The surface that the binder covered lay on a GRAM domain-containing protein from Bacillales, and was formed by several strands and their adjoining loops. The binder was a nanobody, numbered here sequentially along its chain. Every structure and binding outcome described below came from computational prediction, not measurement.

Target sequence: MVVSLEVGENFLVEKTPANLFKGLEAVGGHLTITDKRLIFKAHKLNIQGGTTEILFSDIASIDKASTLKIIPNRMIVKMKDGKEYKFVVYKRDKLVQLITDQLQ

Starting nanobody: QVQLQESGGGLVQPGGSLRLSCIASGRTSNSLLFGWFRQVPGKERTFVSGINWSFGSTYYVNSVKGRFTISRDRAKNTVYLQMNSLKPEDTAVYYCAAIDLVTEKAYWGQGTQVTVSS

Predicted starting complex, target first:
């Protein structure tokens, strides 16, 4: 579960705080962004597994969203297979831009 | 359920400072965002500042950025708003809110009056 980079892979953002929505919970953890993938690691050691990996090659698009239509703190990662990952993040615009740049 | 109690409002001259406090009781969780809103009579409440309870990231409207600082003390279940360089347009009732990030349900305090007058 430690982030191990592939040859030629570089960190863009390391361990930025985030929540990942899983069912009725906004699970707290850290998000790492490389030039190839997103890696979310939950704070809590849980039996469900605490790591979510999203390859950029599997992403269809990334959208911005807000809490209460006011607070610009959400991003939605839409997968090519139709699945969505919803995050609450710090510096949402910067993270969305970084990911969008990698999808091109 | 979360219950909120604000304090620290008052009358202050332009350029002055105030520190608002919001004490939370009941069930707090890492899925909460705490915020300050303000309301001028006859208008809707407007967002001022917010803080993610779990990781402490902060949000501000442009009109207060650089003048107001939101912070939290998790041990005391308290959120603060330090207001510096106050202007007459900051006059309002200030409300603390706790917002559930999943449901977006908001829990509100009773409000505290801030008046900035020469």
């Amino acid at each position: 579960m430690v982030v191990s980079l592939e040859v030629g892979e570089n960190f863009l953002v390391e361990k930025t705080p985030a929540n990942l929505f899983k069912g009725l919970e906004a699970v707290g953890g850290h998000l790492t962004i490389t030039d190839k993938r997103l890696i979310f690691k939950a704070h809590k050691l849980n039996i469900q597994g605490g790591t979510t990996e999203i390859l950029f090659s599997d992403i269809a698009s990334i959208d911005k969203a807000s809490t209460l239509k006011i607070i610009p703190n959400r991003m939605i990662v839409k997968m090519k297979d139709g699945k969505e990952y919803k995050f609450v993040v710090y510096k949402r615009d910067k993270l969305v831009q970084l990911i969008t740049d990698q999808l091109q | 359920q979360v219950q909120l109690q604000e304090s620290g409002g008052g009358l202050v001259q332009p350029g002055g400072s105030l520190r608002l406090s919001c004490i939370a009781s009941g069930r707090t969780s890492n899925s909460l965002l705490f915020g300050w809103f303000r309301q001028v009579p006859g208008k809707e409440r407007t967002f001022v500042s917010g803080i993610n309870w779990s990781f402490g990231s902060t949000y501000y409207v442009n009109s207060v950025k650089g003048r107001f600082t939101i912070s939290r003390d998790r041990a005391k279940n308290t959120v603060y708003l330090q207001m510096n360089s106050l202007k007459p347009e900051d006059t309002a009732v200030y409300y603390c809110a706790a917002i559930d990030l999943v449901t977006e349900k908001a829990y509100w305090g009773q409000g505290t009056q801030v008046t900035v007058s020469s």

At the outset, the nanobody's CDR2 lay against target Pro17 to Asn19 and Tyr90, and its CDR3 spanned target Leu24 to Ala26, Leu68 and Arg74. Framework phenylalanines rested on target Ile70 and Ile71.

## Step 1: F55L

When F55L was modeled in CDR2, the complex was greatly stabilized. Leucine preserved the phenylalanine's packing against target Pro17 and Ala18 and also reached Gly28, suggesting that a smaller, branched hydrophobe fitted this surface better than a flat ring. This variant became the running best.

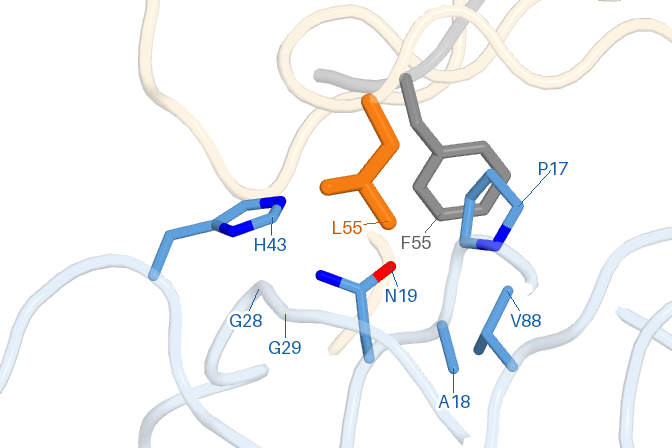
F55L near target Pro17, Ala18 and Gly28, with the old side chain gray, the new one orange and target residues blue. Throughout, dashed lines are the polar contacts of just the one model drawn; a bond that most other predictions lack is treated as absent in the text.

## Step 2: I99K

With I99K in CDR3, predicted affinity fell sharply. Isoleucine had rested against target Leu68, whereas the lysine variant could not be placed reliably. A charge was probably unwelcome at this hydrophobic contact, and Ile99 stayed.

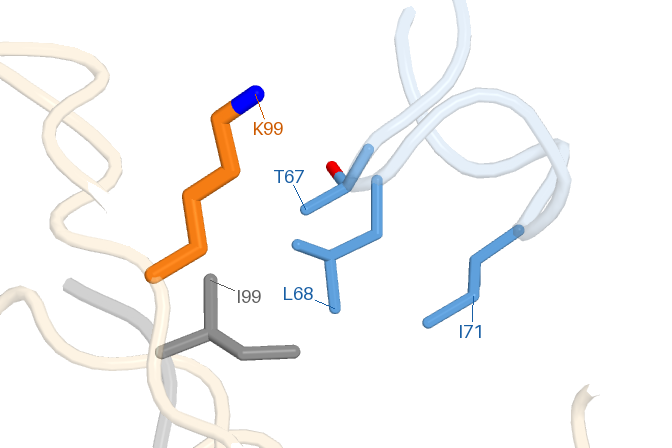
I99K beside target Thr67, Leu68 and Ile71.

## Step 3: N30E

It seemed that N30E left predicted affinity about where it was. Both side chains at this CDR1 position only grazed target Lys44, so the added negative charge apparently found no firm partner. The running best was unchanged.

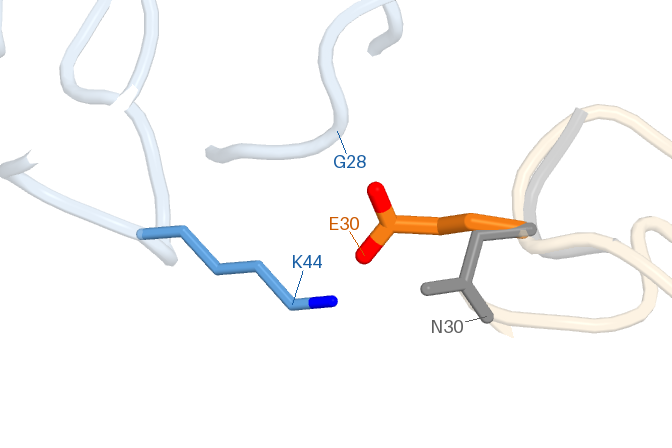
N30E near target Gly28 and Lys44.

## Step 4: L101D

Modeling L101D in CDR3 strongly destabilized the complex. Aspartate kept leucine's backbone hydrogen bond to target Arg74 and contact with Val88, adding bonds to Thr67 and Asn73. Elsewhere, binder Asn30 gained contacts, but binder Asn52 and Tyr59 lost hydrogen bonds. The new interactions probably could not repay the cost of stripping water from a carboxylate, and leucine was retained.

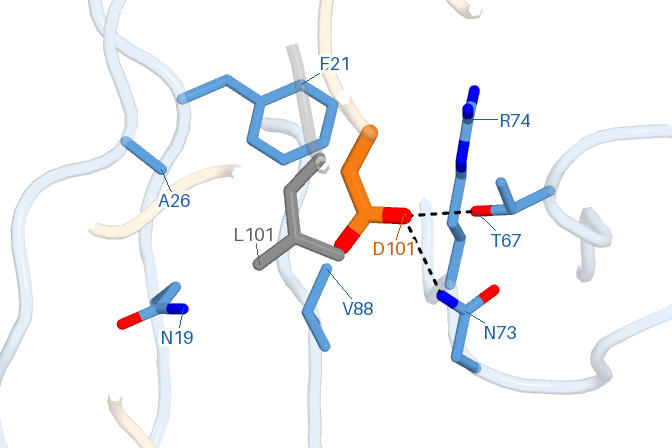
L101D among target Thr67, Asn73, Arg74 and Val88.

## Step 5: S54W

With S54W in CDR2, predicted affinity rose. Serine had made no lasting contact, whereas tryptophan lay across target Gly28, Gly29, His30 and His43 and hydrogen-bonded to the backbone of Ala18 and Gly29. Lacking side chains, the glycines plausibly left room for a broad ring. Binder Asn30 and Ser31 also gained hydrogen bonds, although binder Tyr59, Leu101 and Glu104 each lost a contact. The substitution was carried forward.

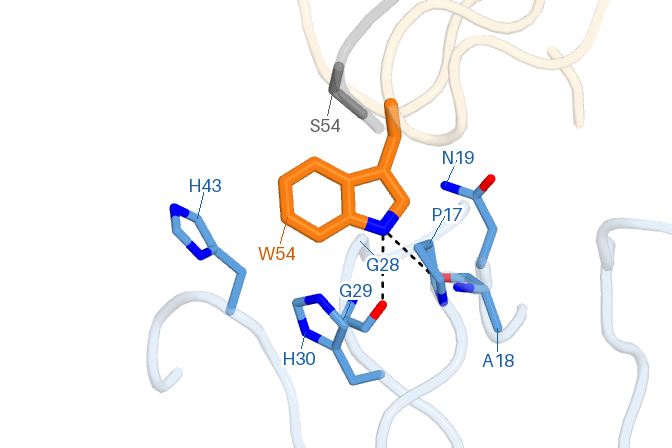
S54W with target Ala18, Gly28, Gly29, His30 and His43.

## Step 6: L55R

L55R appeared to leave predicted affinity far lower. Binder Leu55 by then nestled among target Pro17, Ala18, Val88, Val89 and Tyr90, and arginine yielded no dependable binding geometry. This largely nonpolar patch presumably could not accommodate a long, charged side chain, and Leu55 remained.

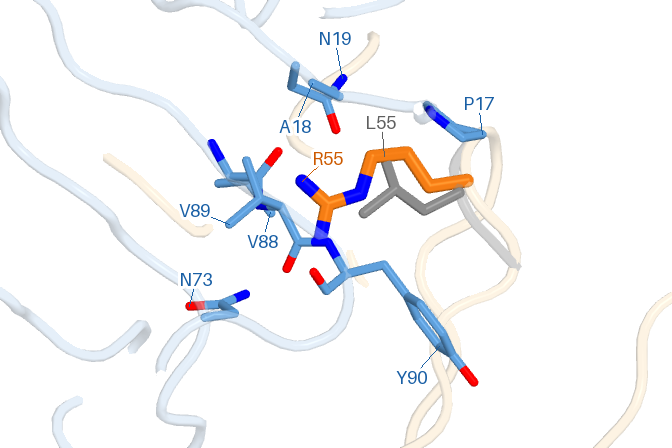
L55R, laid onto the earlier design's pose, near target Pro17, Ala18, Val88 and Tyr90.

## Step 7: N30R

When N30R was modeled, the complex was severely destabilized. The backbone hydrogen bond from binder Asn30 to target Asn19 disappeared, and arginine found no stable partner. The binder shifted, gaining a few contacts elsewhere but losing both hydrogen bonds of its Trp54. Since glutamate had been tolerated in an earlier background, repulsion from nearby target Lys44 was one possible cause. Asn30 was kept.

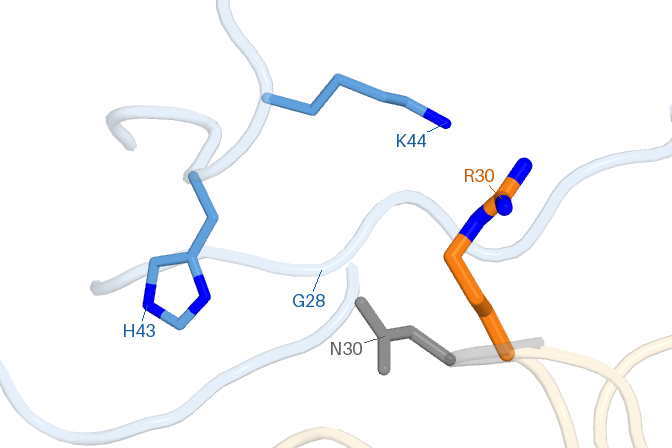
N30R near target Gly28, His43 and Lys44.

## Step 8: E104W

With E104W in CDR3, predicted affinity dropped steeply. Glutamate had formed a salt bridge with target Arg74, while packing against Leu68 and hydrogen-bonding to its backbone. The tryptophan variant had no trustworthy modeled position, plausibly because a bulky neutral ring could not replace that charge pairing. Glu104 stayed.

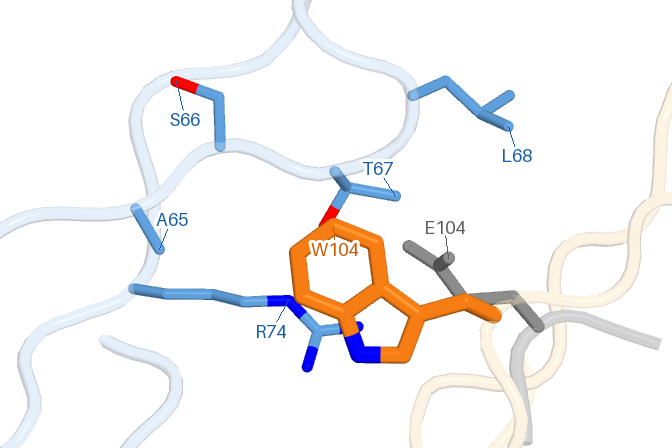
E104W beside target Thr67, Leu68 and Arg74.

## Step 9: V102T

It seemed that V102T in CDR3 left predicted affinity lower. Threonine matched valine's packing against target Phe21, Leu24, Glu25 and Ala26 and added a hydrogen bond to the Leu24 backbone. Because the two are similar in shape, the loss suggested that this site preferred a methyl group to a hydroxyl. Valine was retained.

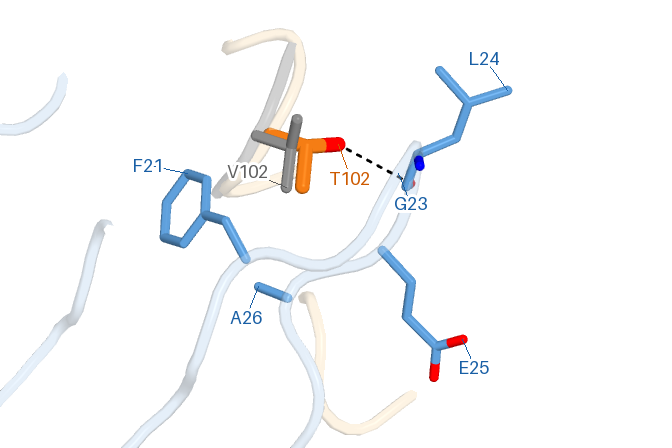
V102T against target Phe21, Leu24, Glu25 and Ala26.

## Step 10: L33R

Modeling L33R in CDR1 greatly destabilized the complex. Leucine had leaned on target Ile71, and with arginine no credible arrangement emerged. A charge again seemed ill suited to an aliphatic partner, and the running best stood.

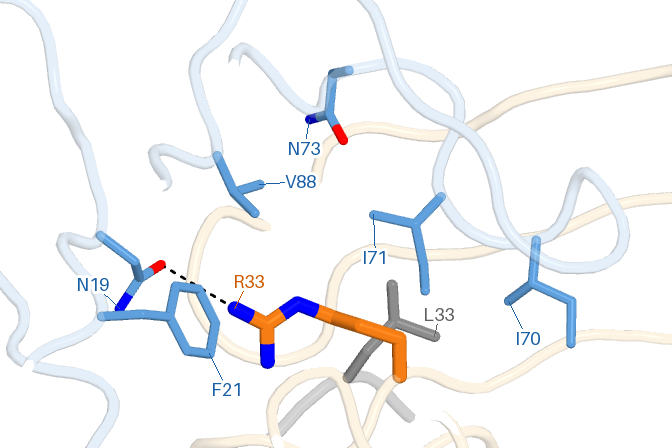
L33R near target Ile70, Ile71 and Asn73.

## Step 11: Y59H and D100L

With Y59H in CDR2 and D100L in CDR3, predicted affinity rose. Histidine kept the tyrosine's contact with target Ile71 but not with Asn73. Asp100 had only brushed target Leu24, and its replacement made no persistent contact. The contacts did not explain the gain, and neither substitution could be credited alone. Both were carried forward.

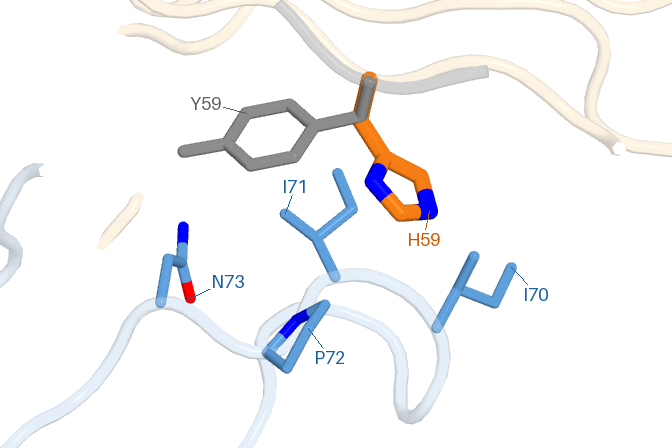
Y59H beside target Ile71, Pro72 and Asn73.

## Step 12: N52D

N52D in CDR2 appeared to leave predicted affinity lower. Aspartate still hydrogen-bonded to target Asn19, and binder Trp54 and Glu104 each gained a contact, so lost interactions were not the explanation. A neutral amide may simply have been easier to bury, and Asn52 remained.

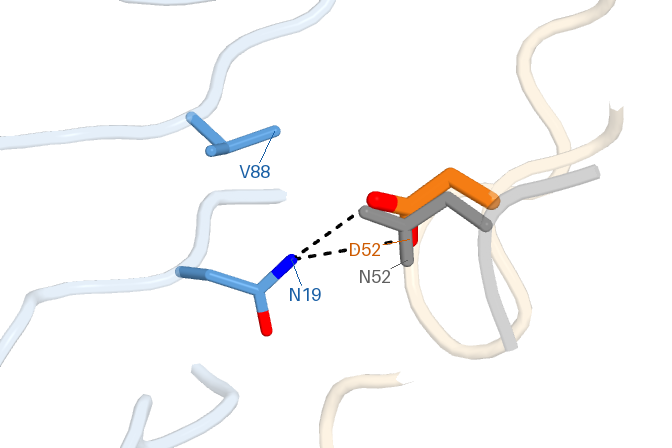
N52D near target Asn19 and Val88.

## Step 13: L33V and L101V

When L33V and L101V were modeled together, the complex was strongly destabilized. Val33 only skimmed target Ile71 and Asn73. Val101 touched target Phe21 and Arg74 but lost leucine's contact with Ala26 and its backbone bond to Arg74. Binder Ser31 and Asn52 also lost their hydrogen bonds, despite added packing elsewhere in CDR3. One or both valines were probably too short, and neither was adopted.

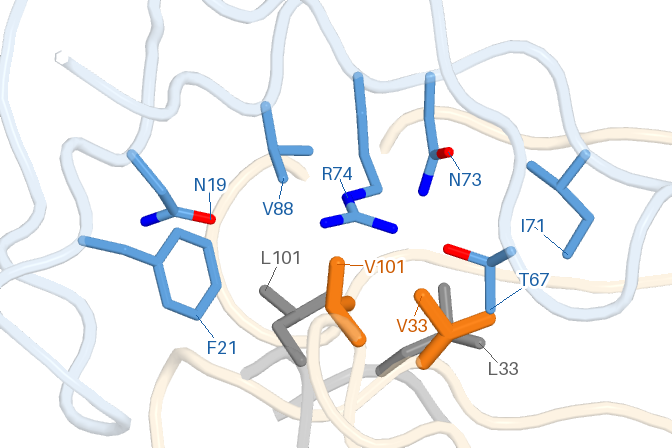
L33V and L101V among target Phe21, Ile71, Asn73 and Arg74.

## Step 14: N52Y and E104D

With N52Y and E104D, predicted affinity fell sharply. Tyr52 exchanged the hydrogen bond to target Asn19 for bonds to Thr67 and Asn73 and packing against Ile71 and Val88. The shorter Asp104 kept the salt bridge to target Arg74 but lost hold of Leu68. Either change could have been responsible, and both were discarded.

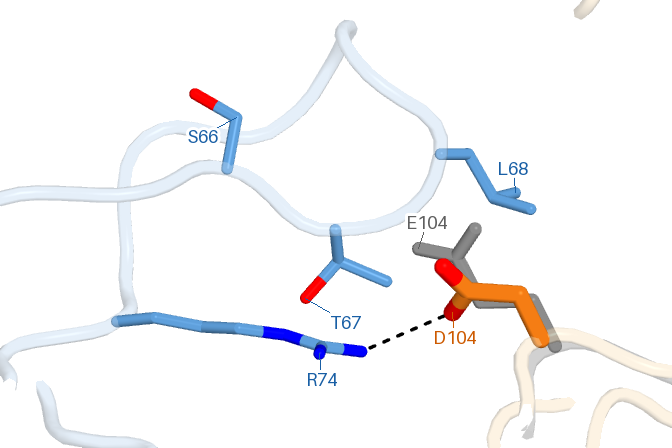
E104D beside target Thr67, Leu68 and Arg74.

## Step 15: S31R and S57D

It seemed that S31R in CDR1 with S57D in CDR2 left predicted affinity much lower. Arg31 still touched target Ala26 but lacked serine's hydrogen bond to its backbone. Asp57 preserved the contact with target Tyr90, now setting a charge against the ring. Their effects could not be separated, and both serines stayed.

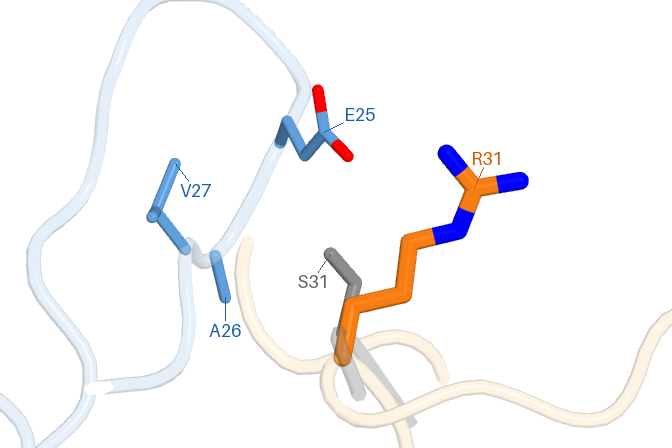
S31R near target Glu25, Ala26 and Val27.

## Step 16: V102I and E104D

Modeling V102I with E104D severely destabilized the complex. Ile102 kept valine's contacts except that with target Ala26, while Asp104 this time held both target Leu68 and Arg74 and also touched Thr67. Such modest differences did not account for so large a loss. E104D was shared with step 14 but had not been tested alone. The running best was unchanged.

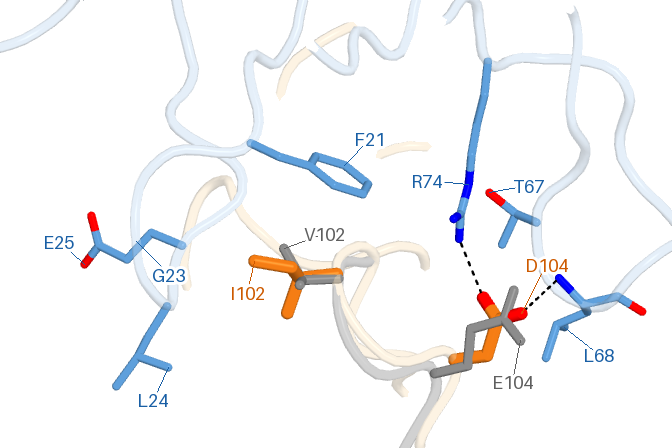
V102I and E104D with target Phe21, Leu24, Leu68 and Arg74.

## Step 17: S31N

With S31N, predicted affinity fell. Asparagine packed against target Glu25 as well as Ala26, but, like arginine, forfeited the hydrogen bond to the Ala26 backbone. Serine's small hydroxyl side chain seemed better suited to that close approach, and it was retained.

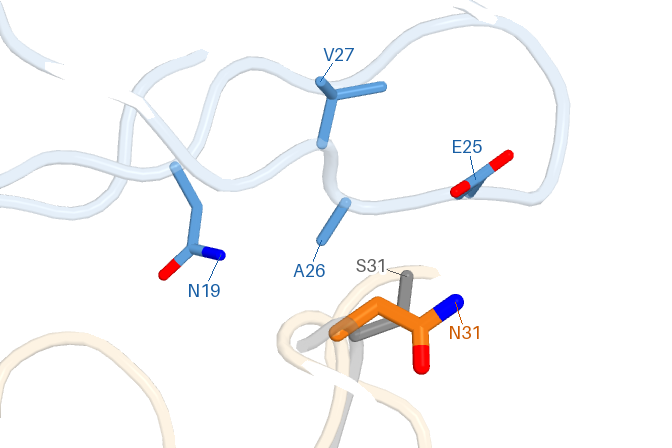
S31N near target Glu25, Ala26 and Val27.

## The resulting design

The best design overall arose at step 11 and carried S54W, F55L, Y59H and D100L. Its interface was modeled with confidence, and it was predicted to bind far better than the starting nanobody.

Final nanobody: QVQLQESGGGLVQPGGSLRLSCIASGRTSNSLLFGWFRQVPGKERTFVSGINWWLGSTHYVNSVKGRFTISRDRAKNTVYLQMNSLKPEDTAVYYCAAILLVTEKAYWGQGTQVTVSS

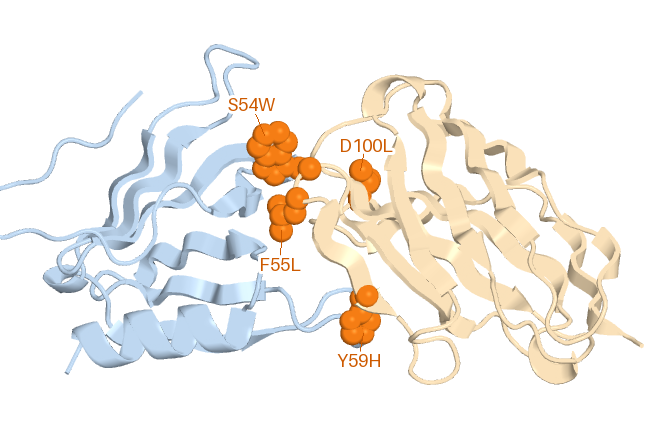
The final complex, with the target pale blue, the binder pale orange and side chains differing from the start as orange spheres.

## What the target favored

The predictions favored a broad aromatic side chain at binder position 54, over target Gly28 and Gly29, and leucine at 55, between target Pro17 and Tyr90. They also favored keeping aliphatic residues of suitable size: binder Leu33 against target Ile71, Ile99 against target Leu68, and Leu101 and Val102 against target Phe21 and Ala26. His59 and Leu100 were supported only as a pair.

The preferred polar contacts joined binder Ser31 to the backbone of target Ala26, binder Asn52 and the backbone of binder Asn30 to target Asn19, and binder Glu104 to target Arg74 and Leu68. The predictions argued against charges at the hydrophobic positions, arginine at 30, aspartate at 52, larger residues at 31 and tryptophan at 104. Nor did they reward giving up a nonpolar side chain at 101 or 102 for extra hydrogen bonds.